Design review of a nanobody against a ParB/Sulfiredoxin domain-containing protein

The target is a ParB/Sulfiredoxin domain-containing protein from Gammaproteobacteria.

Target sequence: MYRLELINTDVIQVTEEHIQERVNWLEDKIKKEELWRVPLLLECNTFAIMDGHHRYEVAKRLGLKRVPAILLSYNSKNVQVTSWRNEFIINKDIVLEYISQKKMFPHKTTKHLITPYPKEIEIPLSFLY

Starting nanobody, numbered sequentially along the chain: DVQLVESGGGLVQAGGSLRLSCAASGFTLSDYSMYWGRQAPGKGREWVSGILKNGWIIAYASSVKGRFTISRDNAKNTLYLQMNNLKPEDTALYYCAKLESSYQANFYWGQGTQVTVSS

Modelled complex:
């Protein structure tokens, strides 16, 4: 069972570029619902984003002090990583190297497969300011 | 009819403990995400913690982390907040809240129970 944490927005490391229009759409949805439904997936030592780059950008735009997240290790059997793109070779070692060097991937490059996939949540947006 | 009744508040010395209860009726508590909030004099309402309907515990507000523990007893249809090592800044009216639906952040609030921590 995964453990849900509230992680300070300021300590999270961005690892992949985002798509502005998708962030805009997601921001409107979250503001209307006032609920956070999908936790970020973060590397447990660096807080580098495995999944949730667009949600993280929304959190910054809204001025949230913290975000709901699940902390994961690339050494865990629950975590596998591959590429969204045929032209990129992506594995755990490459992702960890980018994290250590503070490098970013183009948008939609890394594909993290988390097994089992985390359930949705219902955290009031006001809880996160 | 939905009802939330908080109890267990009172006057306690700093360093003491209290256990708050929130008795639910008119619905099955474990089918909903449930929360504790508090409101100190002259301040806005703040969230303390919650238990999601899927059973996950929301992390605590930094001011209470390590001192407060949320739990529920489904057989008694009751939500709890165990408060240890109480501080004067914990003085507040404490409310439990039920998320009314998964569509939008709308809450049913109880009437609250007063906690006063003297130095």
């Amino acid at each position: 069972m995964y453990r849900l944490e509230l992680i300070n927005t300021d300590v999270i490391q961005v690892t992949e570029e985002h798509i502005q229009e998708r962030v805009n759409w997601l921001e409107d949805k979250i503001k209307k619902e006032e609920l956070w439904r999908v936790p970020l997936l973060l590397e447990c030592n660096t807080f580098a984003i495995m999944d949730g780059h667009h949600r993280y950008e929304v959190a910054k735009r809204l001025g949230l002090k913290r975000v709901p997240a699940i902390l994961l290790s690339y050494n865990s059997k629950n975590v596998q990583v591959t590429s969204w793109r045929n032209e990129f070779i992506i594995n755990k070692d490459i992702v960890l190297e980018y994290i250590s060097q503070k490098k970013m991937f183009p948008h939609k490059t890394t594909k993290h497969l988390i097994t089992p996939y985390p359930k949705e949540i219902e955290i009031p947006l006001s809880f996160l300011y | 009819d939905v009802q939330l009744v908080e109890s267990g508040g009172g006057l306690v010395q700093a360093g003491g403990s209290l256990r708050l209860s929130c008795a639910a009726s008119g619905f099955t508590l474990s089918d909903y995400s449930m929360y504790w909030g508090r409101q100190a004099p002259g301040k806005g309402r703040e969230w303390v913690s919650g238990i999601l309907k899927n059973g996950w515990i929301i992390a605590y507000a930094s001011s209470v982390k390590g001192r407060f523990t949320i739990s529920r007893d489904n057989a008694k249809n009751t939500l709890y907040l165990q408060m240890n090592n109480l501080k004067p800044e914990d003085t507040a009216l404490y409310y439990c809240a039920k998320l009314e639906s998964s569509y939008q952040a709308n809450f049913y609030w109880g009437q609250g129970t007063q906690v006063t921590v003297s130095s």

All structures and effects on binding described here are a prediction model's estimates, presumably reasonable but never measured.

The first trial makes the change Y35R in CDR1, and predicted binding is much weaker. The binder's Y35 hydrogen-bonds to the backbone of target E122 and rests against target P124. With arginine there, the nanobody cannot be placed reliably. Aromatic rings stack well on proline, and a flexible, charged chain is probably a poor substitute.

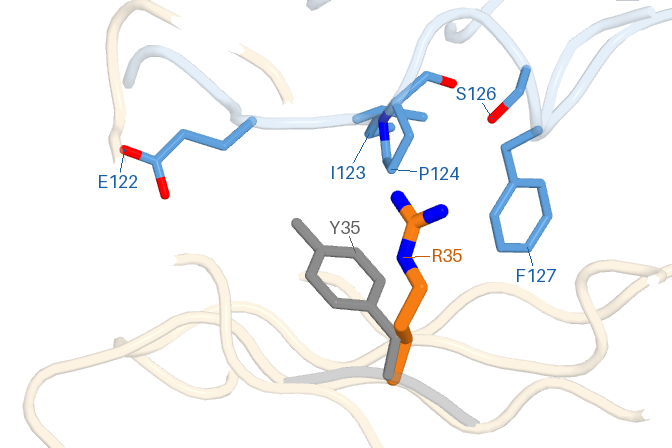
Y35R laid onto the earlier design's pose, with the old side chain in gray, the new one in orange and target residues, including E122, P124 and F127, in blue. The close-ups each come from a single predicted structure, whose polar contacts are dashed; the text goes by what most predictions agree on, which may be fewer bonds.

N54P, in CDR2, also has a strongly negative predicted effect. The asparagine hydrogen-bonds to the backbone of target E120, whereas proline has no donor and lies against target K119 instead. Nearby, binder K53 loses its salt bridge to target E122, and binder W56 loses contact with target Y2 and L4, which suggests that the rigid proline disturbs the surrounding loop.

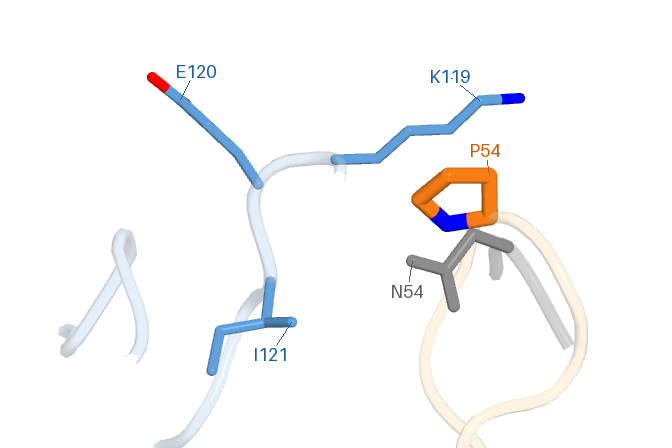
N54P beside target K119, E120 and I121.

With A105G, in CDR3, predicted binding is greatly reduced. Glycine keeps the main-chain hydrogen bond to target E33 but lacks the methyl group that sits against target E34 and L35. Binder W47 also loses contact with target P124. The missing packing and glycine's greater flexibility may both contribute.

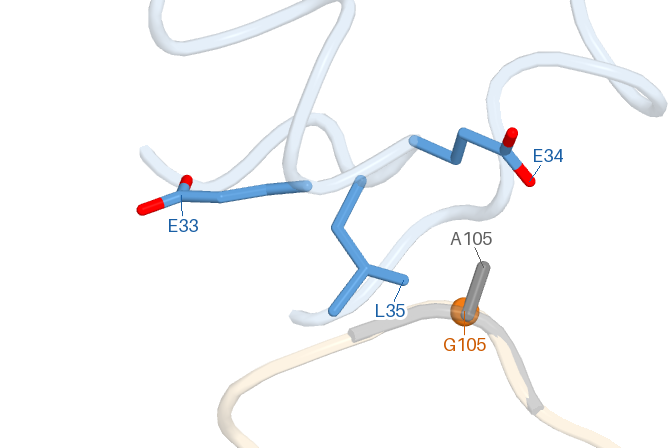
A105G with target E33, E34 and L35.

The CDR3 variant L99I is expected to be a weaker binder than the starting design. Leucine touches both L35 and E122 of the target, while isoleucine reaches only L35. The two side chains are equal in size and similarly hydrophobic, so the position of the branch seems to matter.

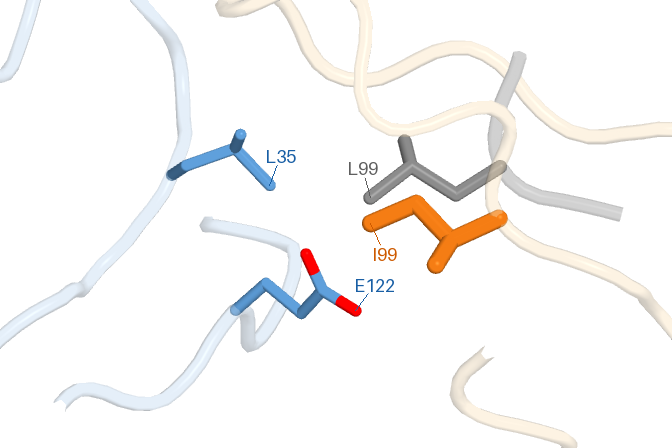
L99I next to target L35 and E122.

The next trial combines K53Y+A59M+S102F, and the predicted effect is strongly negative. In the starting design, binder K53 forms a salt bridge with target E122, binder A59 touches target L6, and binder S102 hydrogen-bonds to target E122 and, through its backbone, to target R37. The variant yields no trustworthy complex. Removing two polar partners of one glutamate is a plausible cause, but the changes cannot be judged separately.

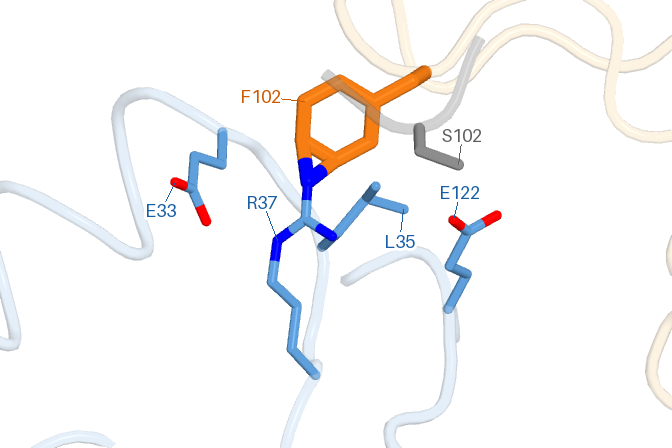
S102F among target E33, L35, R37 and E122.

W56F, in CDR2, reduces predicted binding. The tryptophan spreads over a largely hydrophobic patch made of target M1, Y2, L4, I70 and I121. Phenylalanine keeps M1, L4 and I121 but misses Y2 and I70, so the likely cost is a smaller covered surface with nothing gained in exchange.

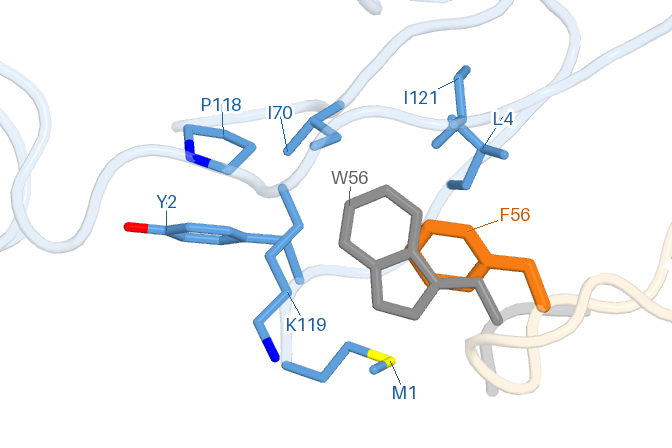
W56F with target residues including M1, Y2, L4, I70 and I121.

For L99A, predicted binding is far weaker. Alanine is probably too short to reproduce leucine's packing against target L35 and E122, although the complex is too uncertain to show this directly. The loss is larger than with isoleucine, which suggests that this position needs hydrophobic bulk as well as a particular shape.

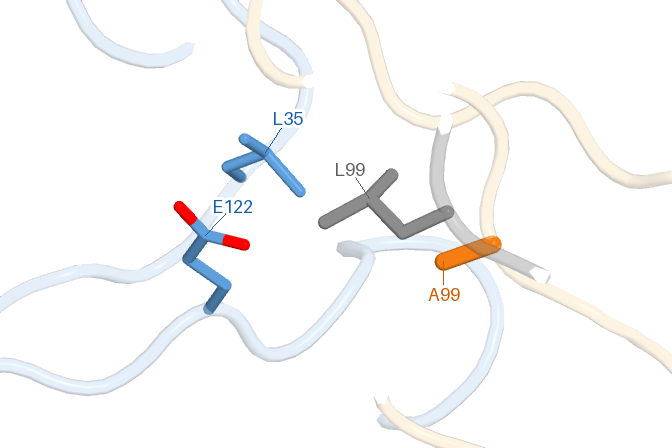
L99A near target L35 and E122.

S33N+Q104Y+A105M is expected to give a much weaker binder. Before the changes, binder S33 hydrogen-bonds to target E122, binder Q104 leans on target E33, and binder A105 fits against target E34 and L35. Afterwards no dependable binding arrangement emerges. Every replacement is larger than the original, so crowding is possible, but no single change can be blamed.

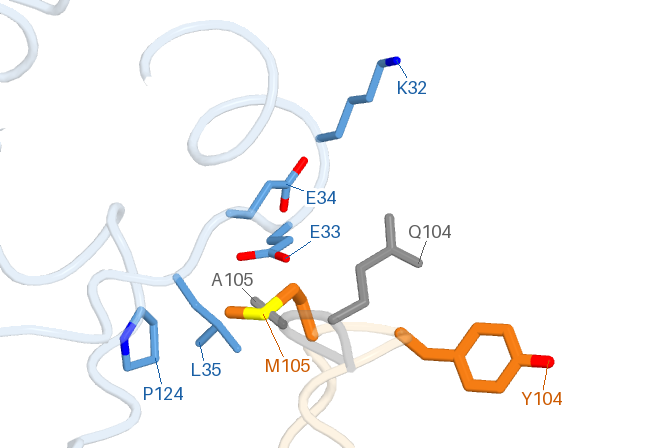
A105M and Q104Y with target K32, E33, E34, L35 and P124.

The predicted effect of S102R, in CDR3, is negative. The backbone hydrogen bond to target R37 survives, but the serine's bond to target E122 is lost. Arginine could in principle pair with that glutamate, yet no salt bridge appears, perhaps because the chain is too long for a partner so close.

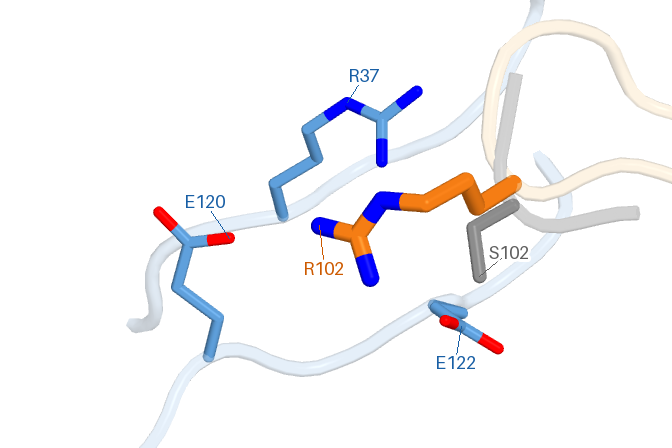
S102R alongside target R37, E120 and E122.

S102T likewise leaves predicted binding weaker. Threonine keeps the backbone bond to target R37 but, despite its hydroxyl, makes no bond to target E122. A new contact between binder Y35 and target F127 does not make up the difference. Two quite different replacements thus lose the same hydrogen bond, which points to that bond as the reason serine is favored.

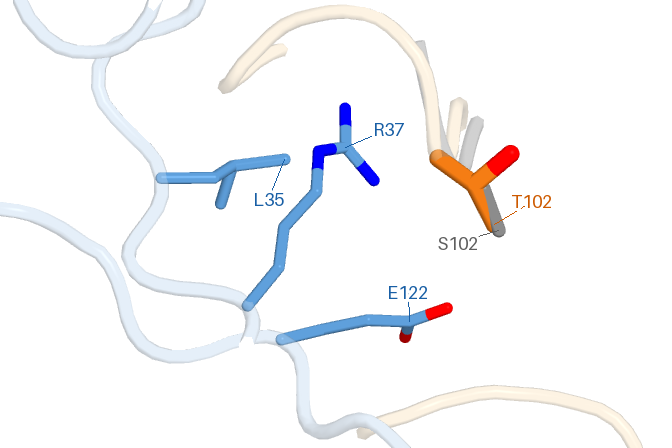
S102T with target L35, R37 and E122.

A105D sharply reduces predicted binding. The alanine sits against target E34 and L35 while its backbone bonds to target E33, and with aspartate the nanobody has no convincing placement. A carboxylate here would face two glutamates and a leucine, so charge repulsion and the cost of burying a charge are likely explanations.

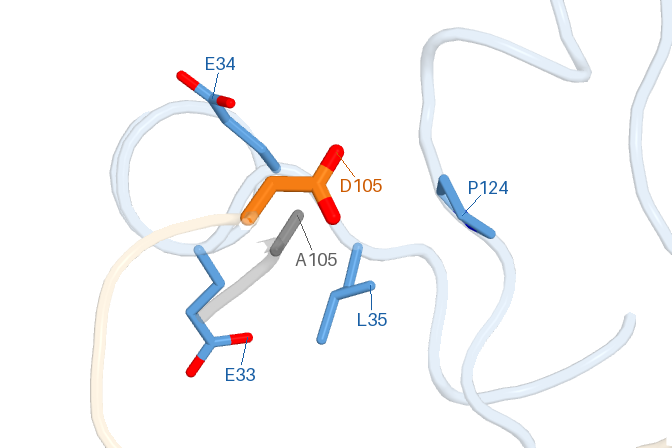
A105D beside target E33, E34, L35 and P124.

With L99M, the nanobody is expected to be a weaker binder. Methionine keeps leucine's contacts with target L35 and E122, binder W56 gains contact with target K119, and binder K65 gains a salt bridge to target E5. However, binder S102 loses its hydrogen bond to target E122. This fits the idea that the bond is valuable and sensitive to the packing around it.

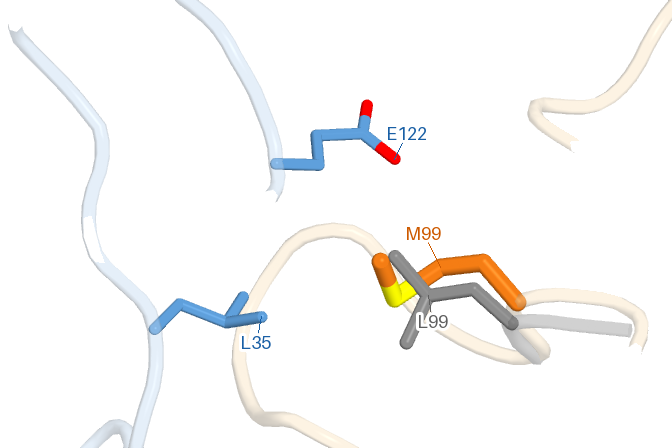
L99M with target L35 and E122.

S33D+I57V+S102R has a negative predicted effect, and the starting design remains the best design so far. Binder D33 puts a negative charge near target E122, where serine offered a hydrogen bond, and binder R102 again keeps only its backbone bond to target R37. Binder I57 only grazes target L4, and valine makes no lasting contact. Elsewhere, binder Y35 gains target F127, while binder W47, W56 and I58 lose target P124, I70 and F127, respectively. Since S102R is unfavorable alone, the share of the other changes is unclear.

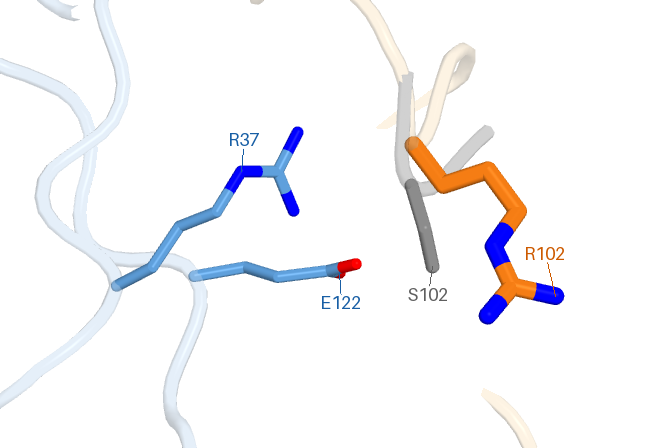
S102R next to target R37 and E122.

With I57Q, in CDR2, predicted binding is improved. Where isoleucine hardly reaches target L4, glutamine settles against both L4 and I121. Binder A59 gains contact with target F127, and binder K65 forms a salt bridge with target E5. In exchange, binder W56 gives up target L4 and I121, and binder I58 gives up target I123. The longer side chain appears to let CDR2 sit differently on this patch. I57Q is carried forward, and this variant becomes the best design so far.

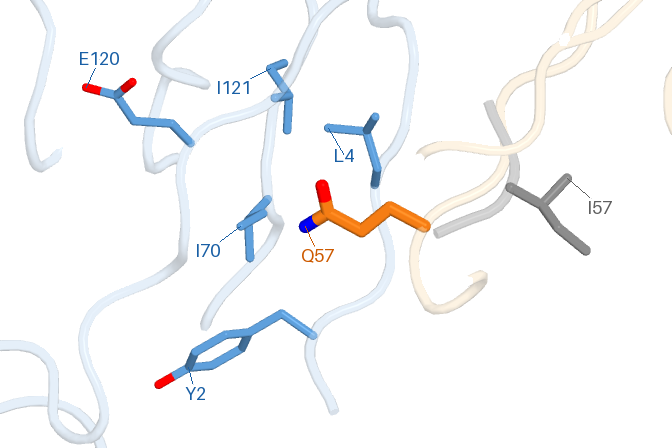
I57Q among target Y2, L4, I70, E120 and I121.

Adding S101I+Y103A+F107Y to the I57Q design makes predicted binding much weaker. Beforehand, binder S101 only brushes target L35, binder Y103 bonds through its backbone to target R37, and binder F107 lies against target P124. The variant's position on the target is unresolved, so the contacts do not reveal which of these CDR3 changes is responsible.

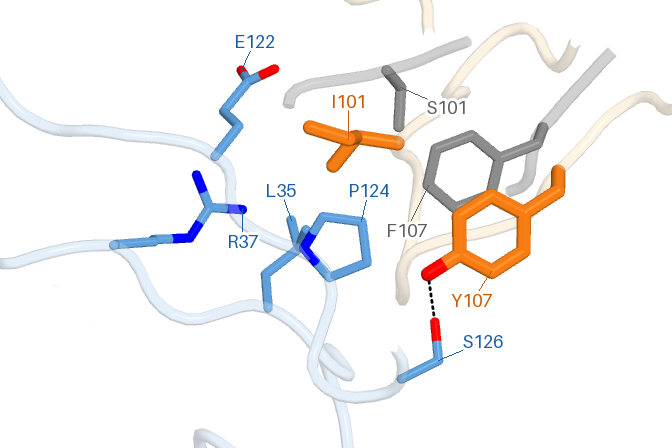
F107Y and S101I with target L35, R37, E122, P124 and S126.

For Y35E+W56Y+A105M, the predicted effect is strongly negative. In the best design so far, binder Y35 bonds to the backbone of target E122 and covers target P124 and F127, binder W56 touches target K119, and binder A105 meets target E33, E34 and L35. No reliable complex is obtained after the changes. Every replacement tried at binder positions 35 and 105 comes with a large loss, so both are suspects, though this trial isolates neither.

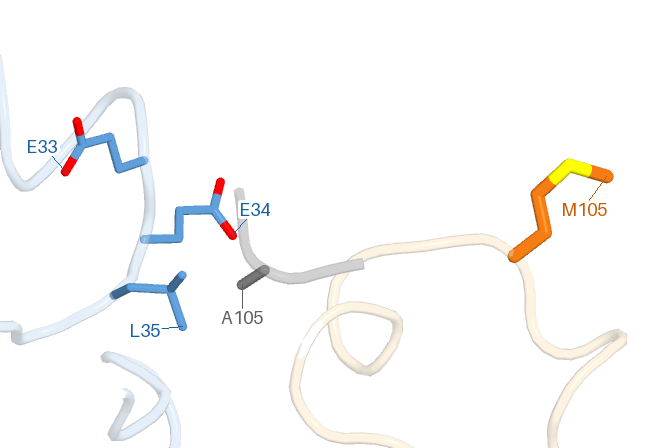
A105M laid onto the earlier design's pose, beside target E33, E34 and L35.

L52W, in CDR2, reduces predicted binding relative to the I57Q design. Leucine touches only target I121, while tryptophan reaches target L4, I121, E122 and I123 and hydrogen-bonds to the E122 backbone. Over in CDR3, binder Q104 loses a hydrogen bond to the backbone of target K32. The local contacts do not explain the outcome, although the large ring may shift the fit elsewhere.

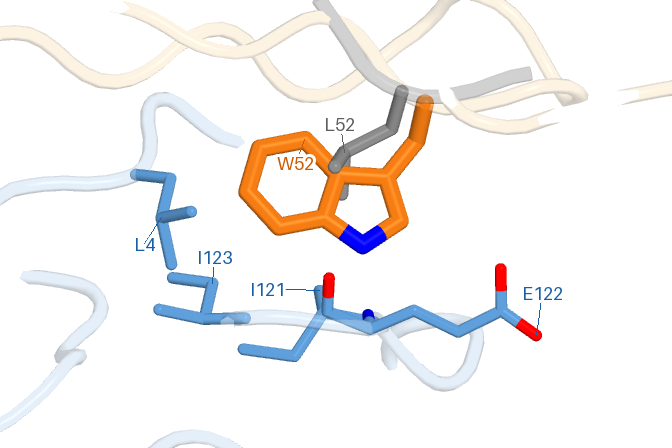
L52W with target L4, I121, E122 and I123.

A59V+S101T+Y103L is expected to give a stronger binder than the best design so far, and all three changes are kept. Binder A59 touches target L6 and F127, and valine extends this to target L4 and I123. Binder T101 has no persistent contact, binder L103 keeps the backbone bond to target R37, and binder S33 gains packing against target E122. Better filling of the hydrophobic patch by valine is the most visible explanation, but none of these changes is tested alone.

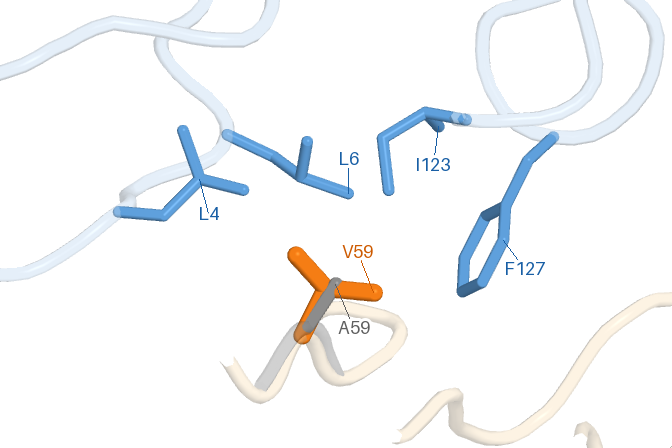
A59V among target L4, L6, I123 and F127.

The best design overall carries I57Q+A59V+S101T+Y103L. Its predicted binding is much stronger than that of the starting design, and its interface is modelled with confidence.

Final sequence: DVQLVESGGGLVQAGGSLRLSCAASGFTLSDYSMYWGRQAPGKGREWVSGILKNGWQIVYASSVKGRFTISRDNAKNTLYLQMNNLKPEDTALYYCAKLETSLQANFYWGQGTQVTVSS

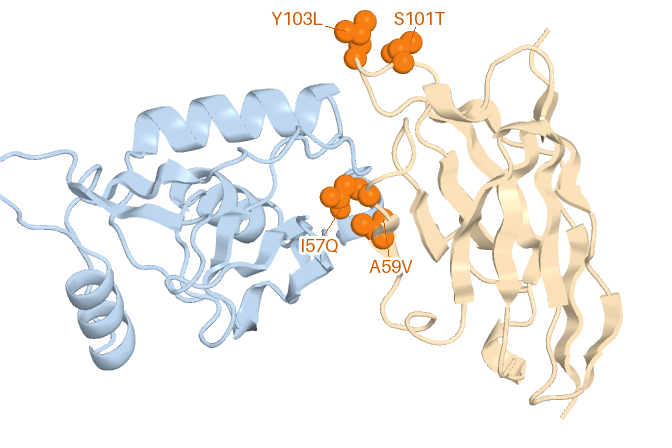
The whole final complex, with the target in pale blue, the binder in pale orange and the side chains that differ from the start as orange spheres.

The predictions favor a binder that surrounds target E122 with closely fitted, neutral partners. Binder S33 and S102 supply small hydrogen-bonding side chains, Y35 bonds to the glutamate's backbone, and L99 packs against both it and target L35. Serine fares better than threonine or arginine at 102, and leucine better than isoleucine, methionine or alanine at 99. Close by, the binder's aromatic Y35, W47 and F107 gather around target P124, with W47 also hydrogen-bonding to target S126.

Both improvements include a CDR2 change facing the target's N-terminal residues. The favored design has glutamine at 57, which in the final complex rests on target L4 and hydrogen-bonds to the backbone of target Y2 and L4. It also has a compact hydrophobic valine at 59 against target L4, L6, I123 and F127, and the framework residue K65 paired with target E5. In CDR3, the binder's backbone at 102 and 103 holds target R37, and binder Q104 bonds to the backbone of target K32. Binder position 105 is best served by alanine, whose backbone pairs with target E33 while its methyl group meets target E34 and L35.

The predictions argue against a charged residue at binder position 35, proline at 54, phenylalanine in place of tryptophan at 56, tryptophan at 52, and glycine or aspartate at 105. They favor adding contact along the target's L4 and L6 only while the hydrogen bonds and close packing around its E122 and L35 stay intact.